The target was a YceI family protein from Litorimonas.

Target sequence: MLDLRILSFSVFALCLTGCGQPQDLIQASAQDDTAEAKQETNWTVVKEESFIKFSAQQQGEEFEGEFTEFDAEILFYSDDLDVSKVTVKIPIQSADAGDSERNNTLPGKAWFSAKSYPVAIFRSDSIIETKEGAYSAIGSLSMKGTMRDIELPFSLSSSKESDGKVVMTGSMTLDRTHWNIGEDPWNTDEWVSRDIKLNVQITATPE

Starting nanobody (both chains numbered sequentially): QVQLVESGGGLVQPGRSLRLSCAASGYTLGDYYTAWYRQAPGKQRELVASIGMFGRTNYADSVKGRFTISRDNGKNTVYLQMNSLKPEDTAVYYCNVGYKNYWGQGTQVTVSS

This is the structural model for those sequences.
Amino acid sequence: MLDLRILSFSVFALCLTGCGQPQDLIQASAQDDTAEAKQETNWTVVKEESFIKFSAQQQGEEFEGEFTEFDAEILFYSDDLDVSKVTVKIPIQSADAGDSERNNTLPGKAWFSAKSYPVAIFRSDSIIETKEGAYSAIGSLSMKGTMRDIELPFSLSSSKESDGKVVMTGSMTLDRTHWNIGEDPWNTDEWVSRDIKLNVQITATPE
Amino acid sequence: QVQLVESGGGLVQPGRSLRLSCAASGYTLGDYYTAWYRQAPGKQRELVASIGMFGRTNYADSVKGRFTISRDNGKNTVYLQMNSLKPEDTAVYYCNVGYKNYWGQGTQVTVSS
């Protein structure tokens, strides 16, 4: 009788109490969460139609490179940017600067330190529309163990194939020394420019 | 250097299970797109399952509900759990990393009575 009444009381307390039952409040809360299933639009990166390119100057001569691997987690609501989010992961060892000397140097400790910090990560904090068809992704970029706030202006266009793909394009300039990329004595413009221009195209398809 | 080693293939009867493993060295699998492909004799290599850098999975229609791809970052290994195997699953299975950039040698799976 002891434990059965206690067990029945515990089940009763979960299922039934006269006024203001916690179950009703909890059930209402849980049902609101589940009943508010709006269509989330997740987007999948189409890698073969996407790129992350960079350019800089080495001793006054421009060079171009790219990160040949990256992925993005894209939650985008065209009618509600406040809940839209983007996270991009970029394996540093995928950097190809078009030259074997640069490719051997960039992963090194004084530069990207890829062994210690193998992935750069961008996380959006907000996505805003700055004018019709123009946006900014405001967030943080983590590279080489350092996180800095950045803003990436971008535009969206539809694929000409009417296949539901969206093409994002954006560009910006970063100062590499904000992430200590190119440590002393390389932390000036003398050898490699501090300004690094990024050109990004992300083609994505809805799921 | 990037090295991928598949294991776990073999000969099994229909309805049985196998678990394939792909162990990587030279980079961290969790930082890359990773997939299993298969190639039956005389056929084109086809995607079976994939897992992205954020853990999102995708499956060929022919294996949905029977196969599960997973990744263990601590062991730097990607797995393919293959349940309810059918004769048409007979193929060489390949591990792929970096969206078709790096391939293992393959492991044979044969499903026959």

Every structure and binding outcome here came from computed predictions of the interface, not from measurement.

## Mutant 1

The mutant with F to M at position 54 and G to K at position 98 was predicted to bind less avidly than the baseline, the starting nanobody, and could not be placed reliably. In CDR2, F54 had rested on the target's strand residues D71, A72, E73, T87 and K89, which flexible methionine may cover less well. In CDR3, G98 had only grazed target E69, and lysine may have been too long despite its complementary charge.

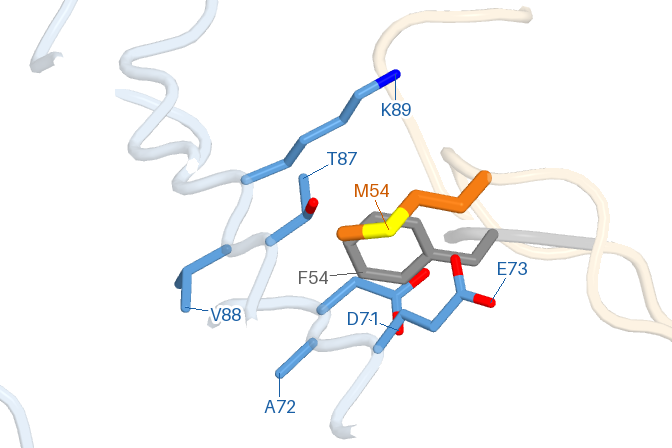
F to M at position 54 near target D71, E73, T87 and K89, with the old side chain gray, the new one orange and target residues blue. The close-ups each come from a single predicted structure, whose polar contacts are dashed; the text counts only contacts that most of the models share.

## Mutant 2

With G to R at position 52 and N to R at position 101, the binder was expected to outbind the baseline. In CDR2, G52 had scarcely reached target D71, whereas R52 packed against it, formed a salt bridge with it and hydrogen-bonded to the target's V45 backbone. In CDR3, N101 had lacked a stable partner, whereas R101 lay against the target's helical Q93 and S94 and hydrogen-bonded to the Q93 backbone. Long, positive side chains plausibly suited this acidic surface.

Elsewhere, binder D31 gained a salt bridge to target K89, binder R56 engaged target T44, and binder Y32 lost target E69. Both swaps were carried forward.

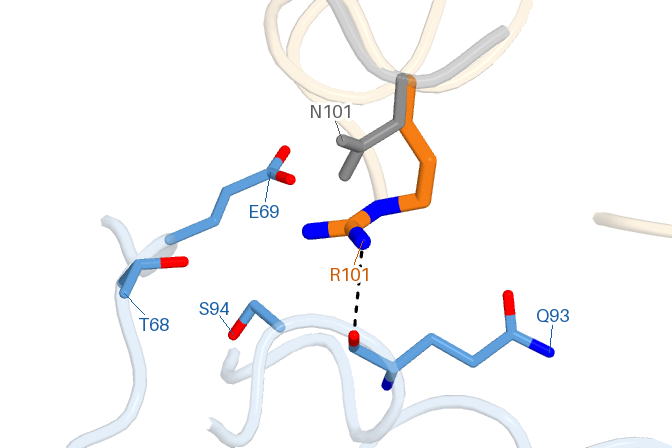
N to R at position 101, with target T68, E69, Q93 and S94.

## Mutant 3

R to Y at position 52 and F to R at position 54 were evaluated together. This binder was predicted to bind far more weakly than the baseline, with no dependable pose. Tyrosine could not reproduce R52's salt bridge to target D71, and arginine put a charge where F54's ring had lain near target K89. Either could have been responsible.

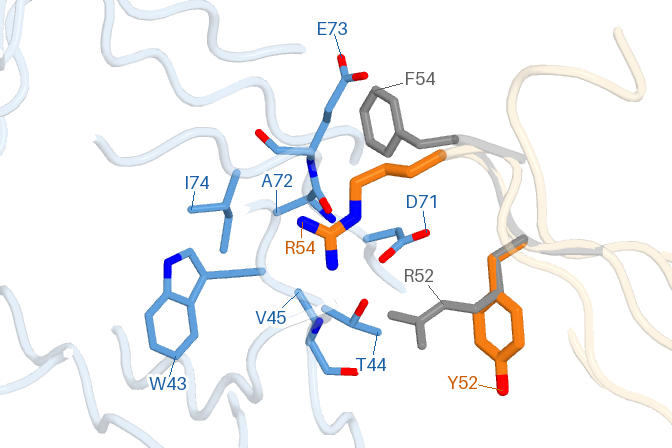
R to Y at position 52 and F to R at position 54, with target V45, D71, A72 and E73.

## Mutant 4

D to S at position 31, Y to Q at position 33 and Y to M at position 102 gave a likely poorer binder than the baseline, whose modelled placement was uncertain. In CDR1, serine gave up the charge with which D31 had paired with target K89. Binder Y33 had bonded to target E69 through its backbone, and Y102 in CDR3 had only brushed target Q93, so the contacts said little about those swaps.

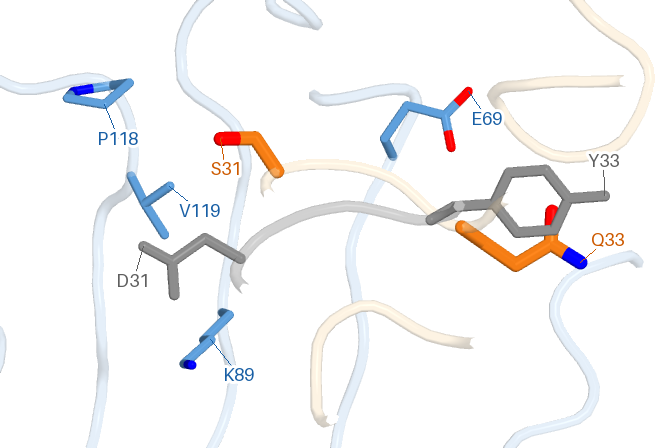
D to S at position 31 and Y to Q at position 33, with target E69, K89 and V119.

## Mutant 5

The mutant with Y to I at position 32, F to Y at position 54 and R to F at position 56 was predicted to bind much less avidly than the baseline. No reliable complex emerged. In CDR1, Y32 had covered the target's nonpolar P91 and V119, perhaps better than branched isoleucine could. Tyrosine added a hydroxyl to the closely packed ring at 54, and phenylalanine could not replace the hydrogen bond from R56 in CDR2 to target T44.

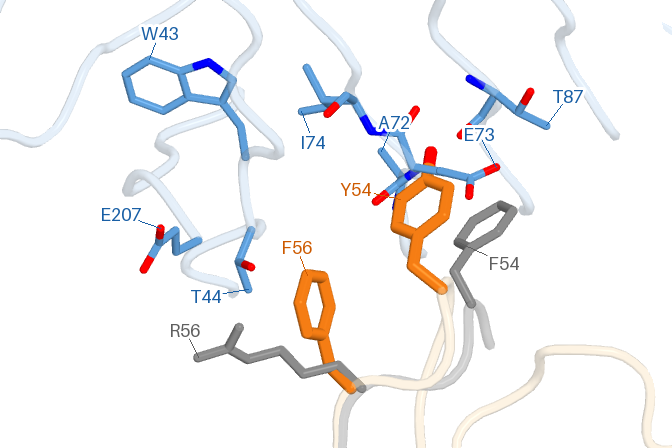
F to Y at position 54 and R to F at position 56, with target T44, E73, T87 and E207.

## Mutant 6

Once R to G at position 52 and M to W at position 53 were included, the binder was expected to underperform the baseline by a wide margin, and its pose was unresolved. Glycine removed the side chain that had reached target V45 and D71. In CDR2, M53 had nestled among target E69, F70, D71, K89 and P91, a space probably too tight for tryptophan.

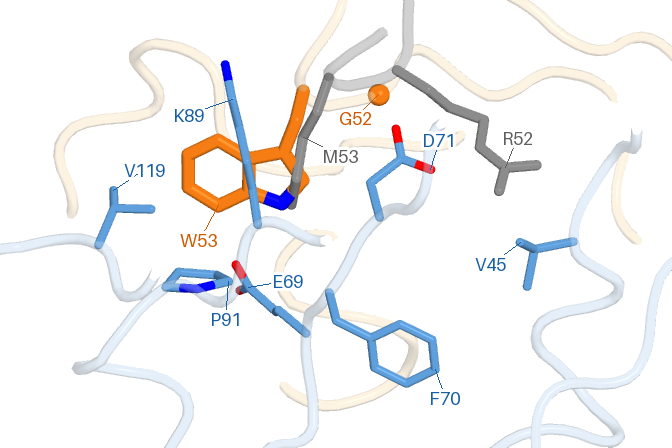
R to G at position 52 and M to W at position 53, with target V45, F70, D71 and P91.

## Mutant 7

D to L at position 31 and R to D at position 101 were evaluated next. The binder was computed to bind more weakly than the baseline and lacked a trustworthy pose. Leucine might have suited target V119 but could not keep D31's salt bridge to K89. Aspartate, short and negative, could not mimic R101's hydrogen bond to the target's Q93 backbone and may have been repelled by nearby acids.

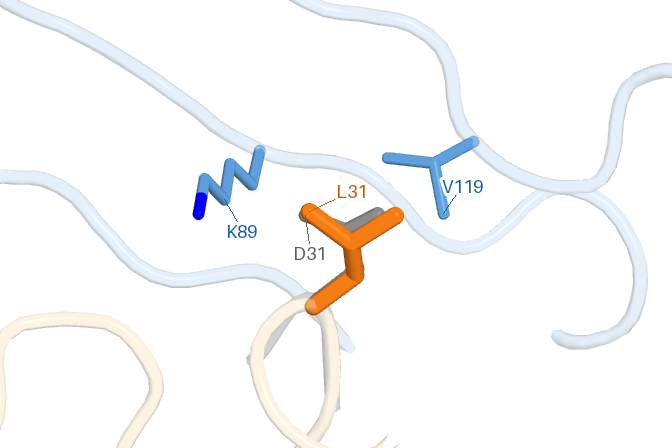
D to L at position 31, with target K89 and V119.

## Mutant 8

D to T at position 31 and G to S at position 98 yielded a likely better binder than the baseline. T31 lost aspartate's contacts with target K89 and V119 and found no stable replacement, so that salt bridge was evidently dispensable. S98 hydrogen-bonded to the target's loop residue E69, which glycine had only skimmed, suggesting that a small hydroxyl fitted the gap.

Binder Y32 and Y99 also gained packing on target E69, and Y99 on K47. Binder R52 kept only its salt bridge, and M53 lost a backbone hydrogen bond to target D71. Both swaps entered the baseline.

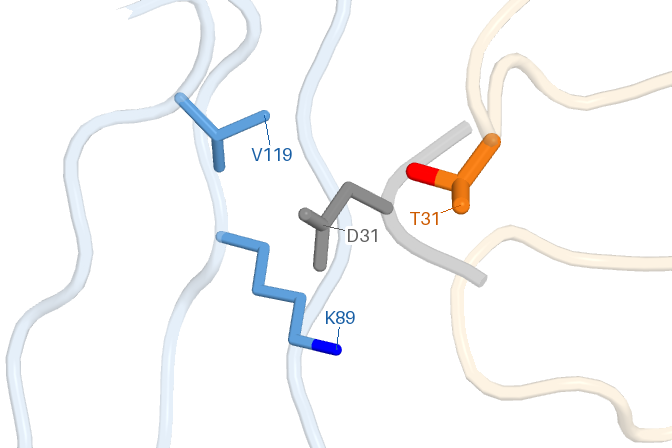
D to T at position 31, with target K89 and V119.

## Mutant 9

The mutant with F to Y at position 54 and R to H at position 56 was predicted to bind far less avidly than the baseline, without a settled orientation. F54's footprint had by then included target V88 and may have left no room for a hydroxyl. Histidine was shorter than R56, which had been hydrogen-bonding to target T41, and would be mostly uncharged.

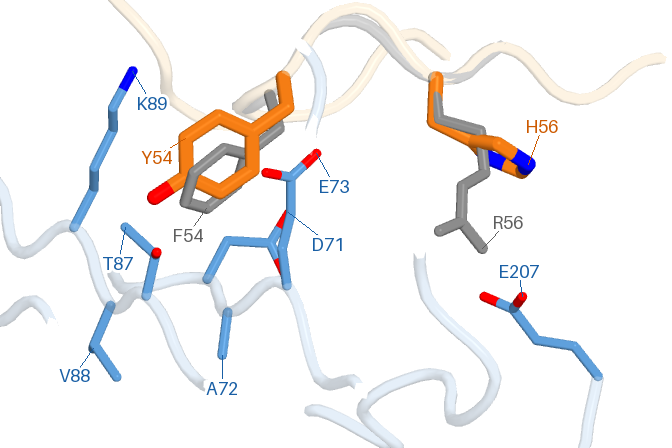
F to Y at position 54 and R to H at position 56, with target E73, T87, V88 and E207.

## Mutant 10

With Y to L at position 32 and Y to M at position 99, the binder was expected to fall well short of the baseline and could not be docked convincingly. Y32 had lain against target E69 and P91, and Y99 in CDR3 against target K47 and E69. Aliphatic replacements may have lacked the flat faces and polar tips suited to those partly charged surfaces.

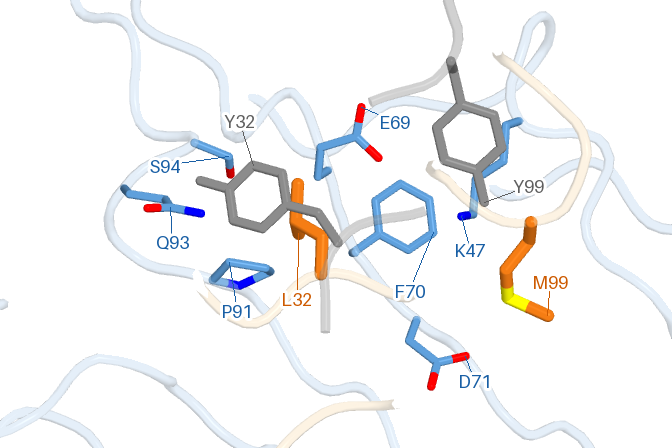
Y to L at position 32 and Y to M at position 99, with target K47, E69 and P91.

## Mutant 11

R to H at position 52, R to M at position 56 and Y to F at position 99 were evaluated together. Predicted binding was much weaker than the baseline's, with no clear pose. Removing both arginines probably cost the salt bridge from 52 to target D71 and the hydrogen bond from 56 to T41. Phenylalanine kept a ring for target K47 and E69, and the effect of its missing hydroxyl could not be separated.

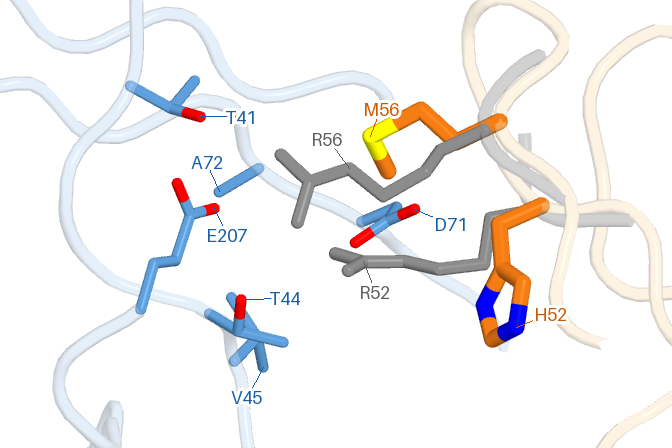
R to H at position 52 and R to M at position 56, with target T41, V45, D71 and E207.

## Mutant 12

Y to A at position 27, Y to K at position 32 and R to S at position 56 made a likely far poorer binder than the baseline, of uncertain placement. In CDR1, Y27 had made only glancing contact with target Q93. Lysine at 32 offered a charge for target E69 but no ring for P91, and serine at 56 lacked the reach that had taken arginine to target T41.

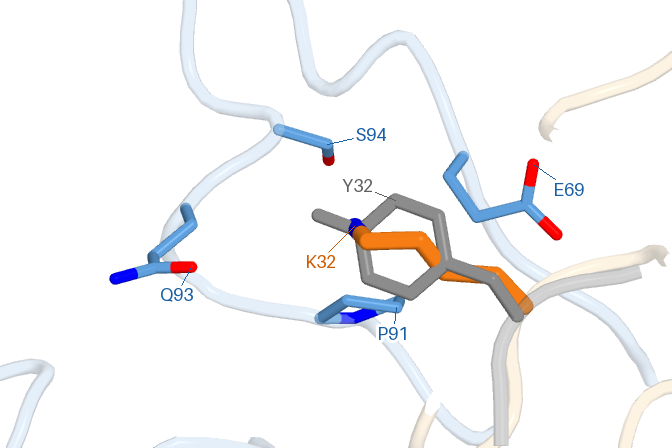
Y to K at position 32, with target E69, P91 and Q93.

## Mutant 13

The mutant with T to N at position 31, M to L at position 53 and R to K at position 56 was predicted to bind more avidly than the baseline. N31 packed against target P118 and V119, where threonine had held no lasting contact. L53 kept methionine's partners, consistent with a site suited to a medium-sized hydrophobic residue. K56 exchanged arginine's hydrogen bond to target T41 for a salt bridge to E207.

Binder R52 and R101 regained hydrogen bonds to the target backbone at V45 and Q93, respectively, while R101 left target T68. All three swaps were kept, although none could be credited alone.

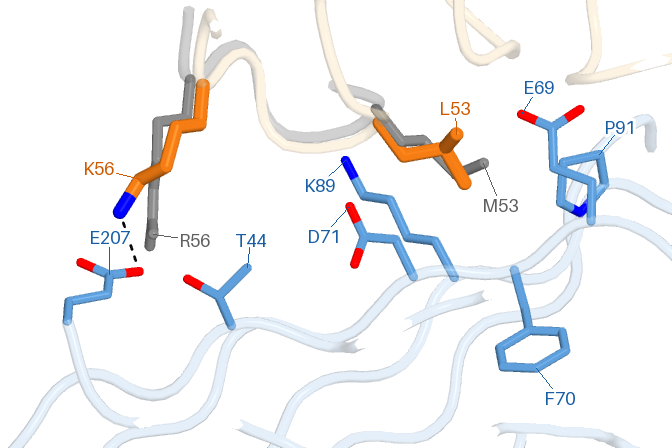
M to L at position 53 and R to K at position 56, with target F70, K89, P91 and E207.

## Mutant 14

With Y to H at position 32 and S to K at position 98, the binder was expected to underperform the baseline substantially, and no credible pose was found. Histidine offered target E69 and P91 a smaller, more polar ring. Lysine replaced the serine that had hydrogen-bonded to E69 and, as in mutant 1, may have crowded the site.

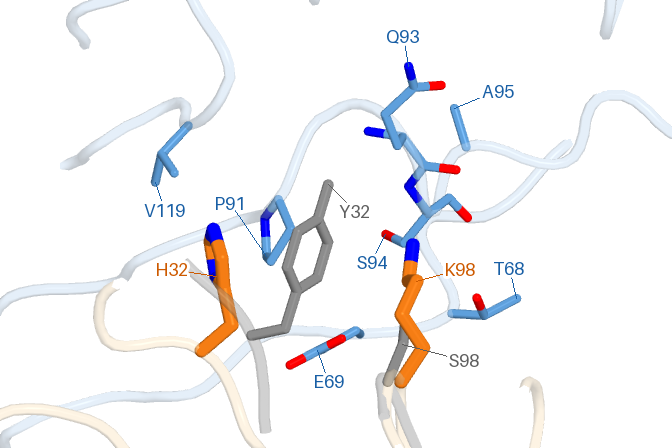
Y to H at position 32 and S to K at position 98, with target E69, P91 and Q93.

## Mutant 15

F to L at position 54 and Y to L at position 99 were evaluated together. This binder was modelled as binding far more weakly than the baseline, with its orientation in doubt. Leucine preserved hydrophobicity but probably covered less of the target strands beneath F54, and less of target K47 and E69 beside Y99.

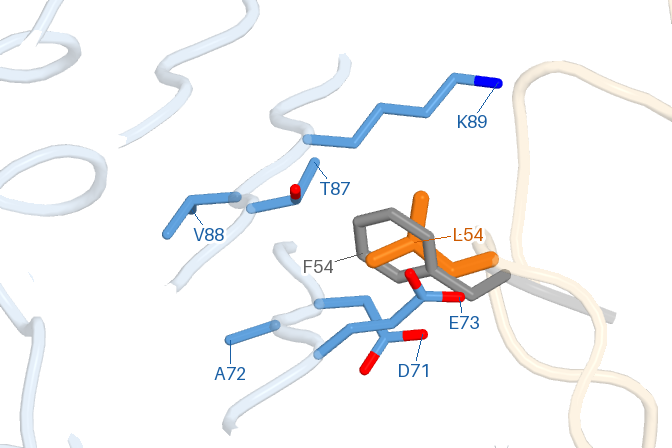
F to L at position 54, with target D71, E73, T87 and K89.

## Mutant 16

N to G at position 31, Y to E at position 32 and L to A at position 53 produced a likely much poorer binder than the baseline, with no well-defined complex. Glycine and alanine stripped away side chains that had packed on target P118 and V119 and around F70 and P91, respectively. Glutamate replaced Y32's ring with a negative charge that may have repelled target E69.

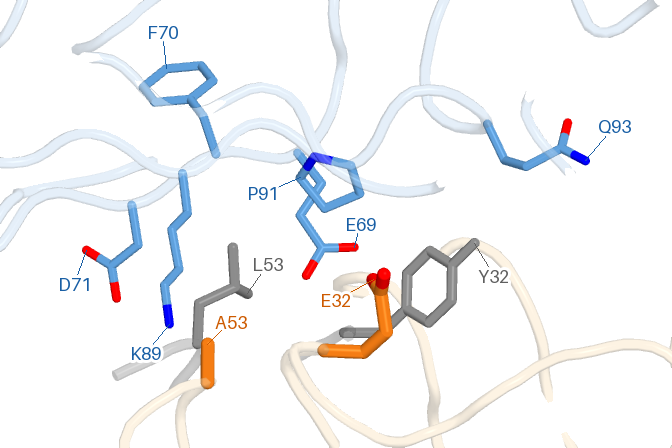
Y to E at position 32 and L to A at position 53, with target E69, F70 and P91.

## What the predictions favored

Mutant 13 was the best design overall, combining N31, R52, L53, K56, S98 and R101. It was predicted to bind far better than the starting nanobody, with moderate confidence in its interface.

Final sequence: QVQLVESGGGLVQPGRSLRLSCAASGYTLGNYYTAWYRQAPGKQRELVASIRLFGKTNYADSVKGRFTISRDNGKNTVYLQMNSLKPEDTAVYYCNVSYKRYWGQGTQVTVSS

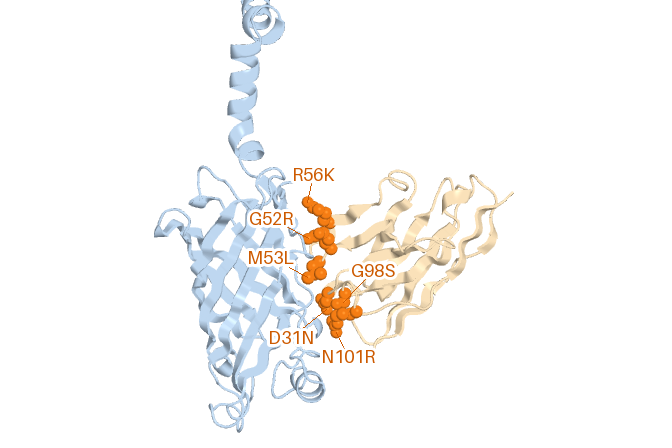
The final complex, with the target pale blue, the binder pale orange and side chains that differ from the start as orange spheres.

Because swaps always came in groups, preferences at individual positions remained inferences. The predictions favored a CDR2 core with a medium-sized hydrophobic residue at 53 and phenylalanine at 54 on the target's strands. Flanking it were arginine at 52 for target D71 and V45 and a long positive residue at 56, best lysine for E207. They also favored tyrosines at 32 and 99 around target E69, a small hydrogen-bonding residue at 98 for that same glutamate, and arginine at 101 for Q93. Position 31 was more permissive, with asparagine reaching target P118 and V119.

The predictions disfavored mutants that replaced the rings at 32, 54 or 99, even conservatively, removed positive charge at 52, 56 or 101, made 53 very large or very small, or put lysine at 98.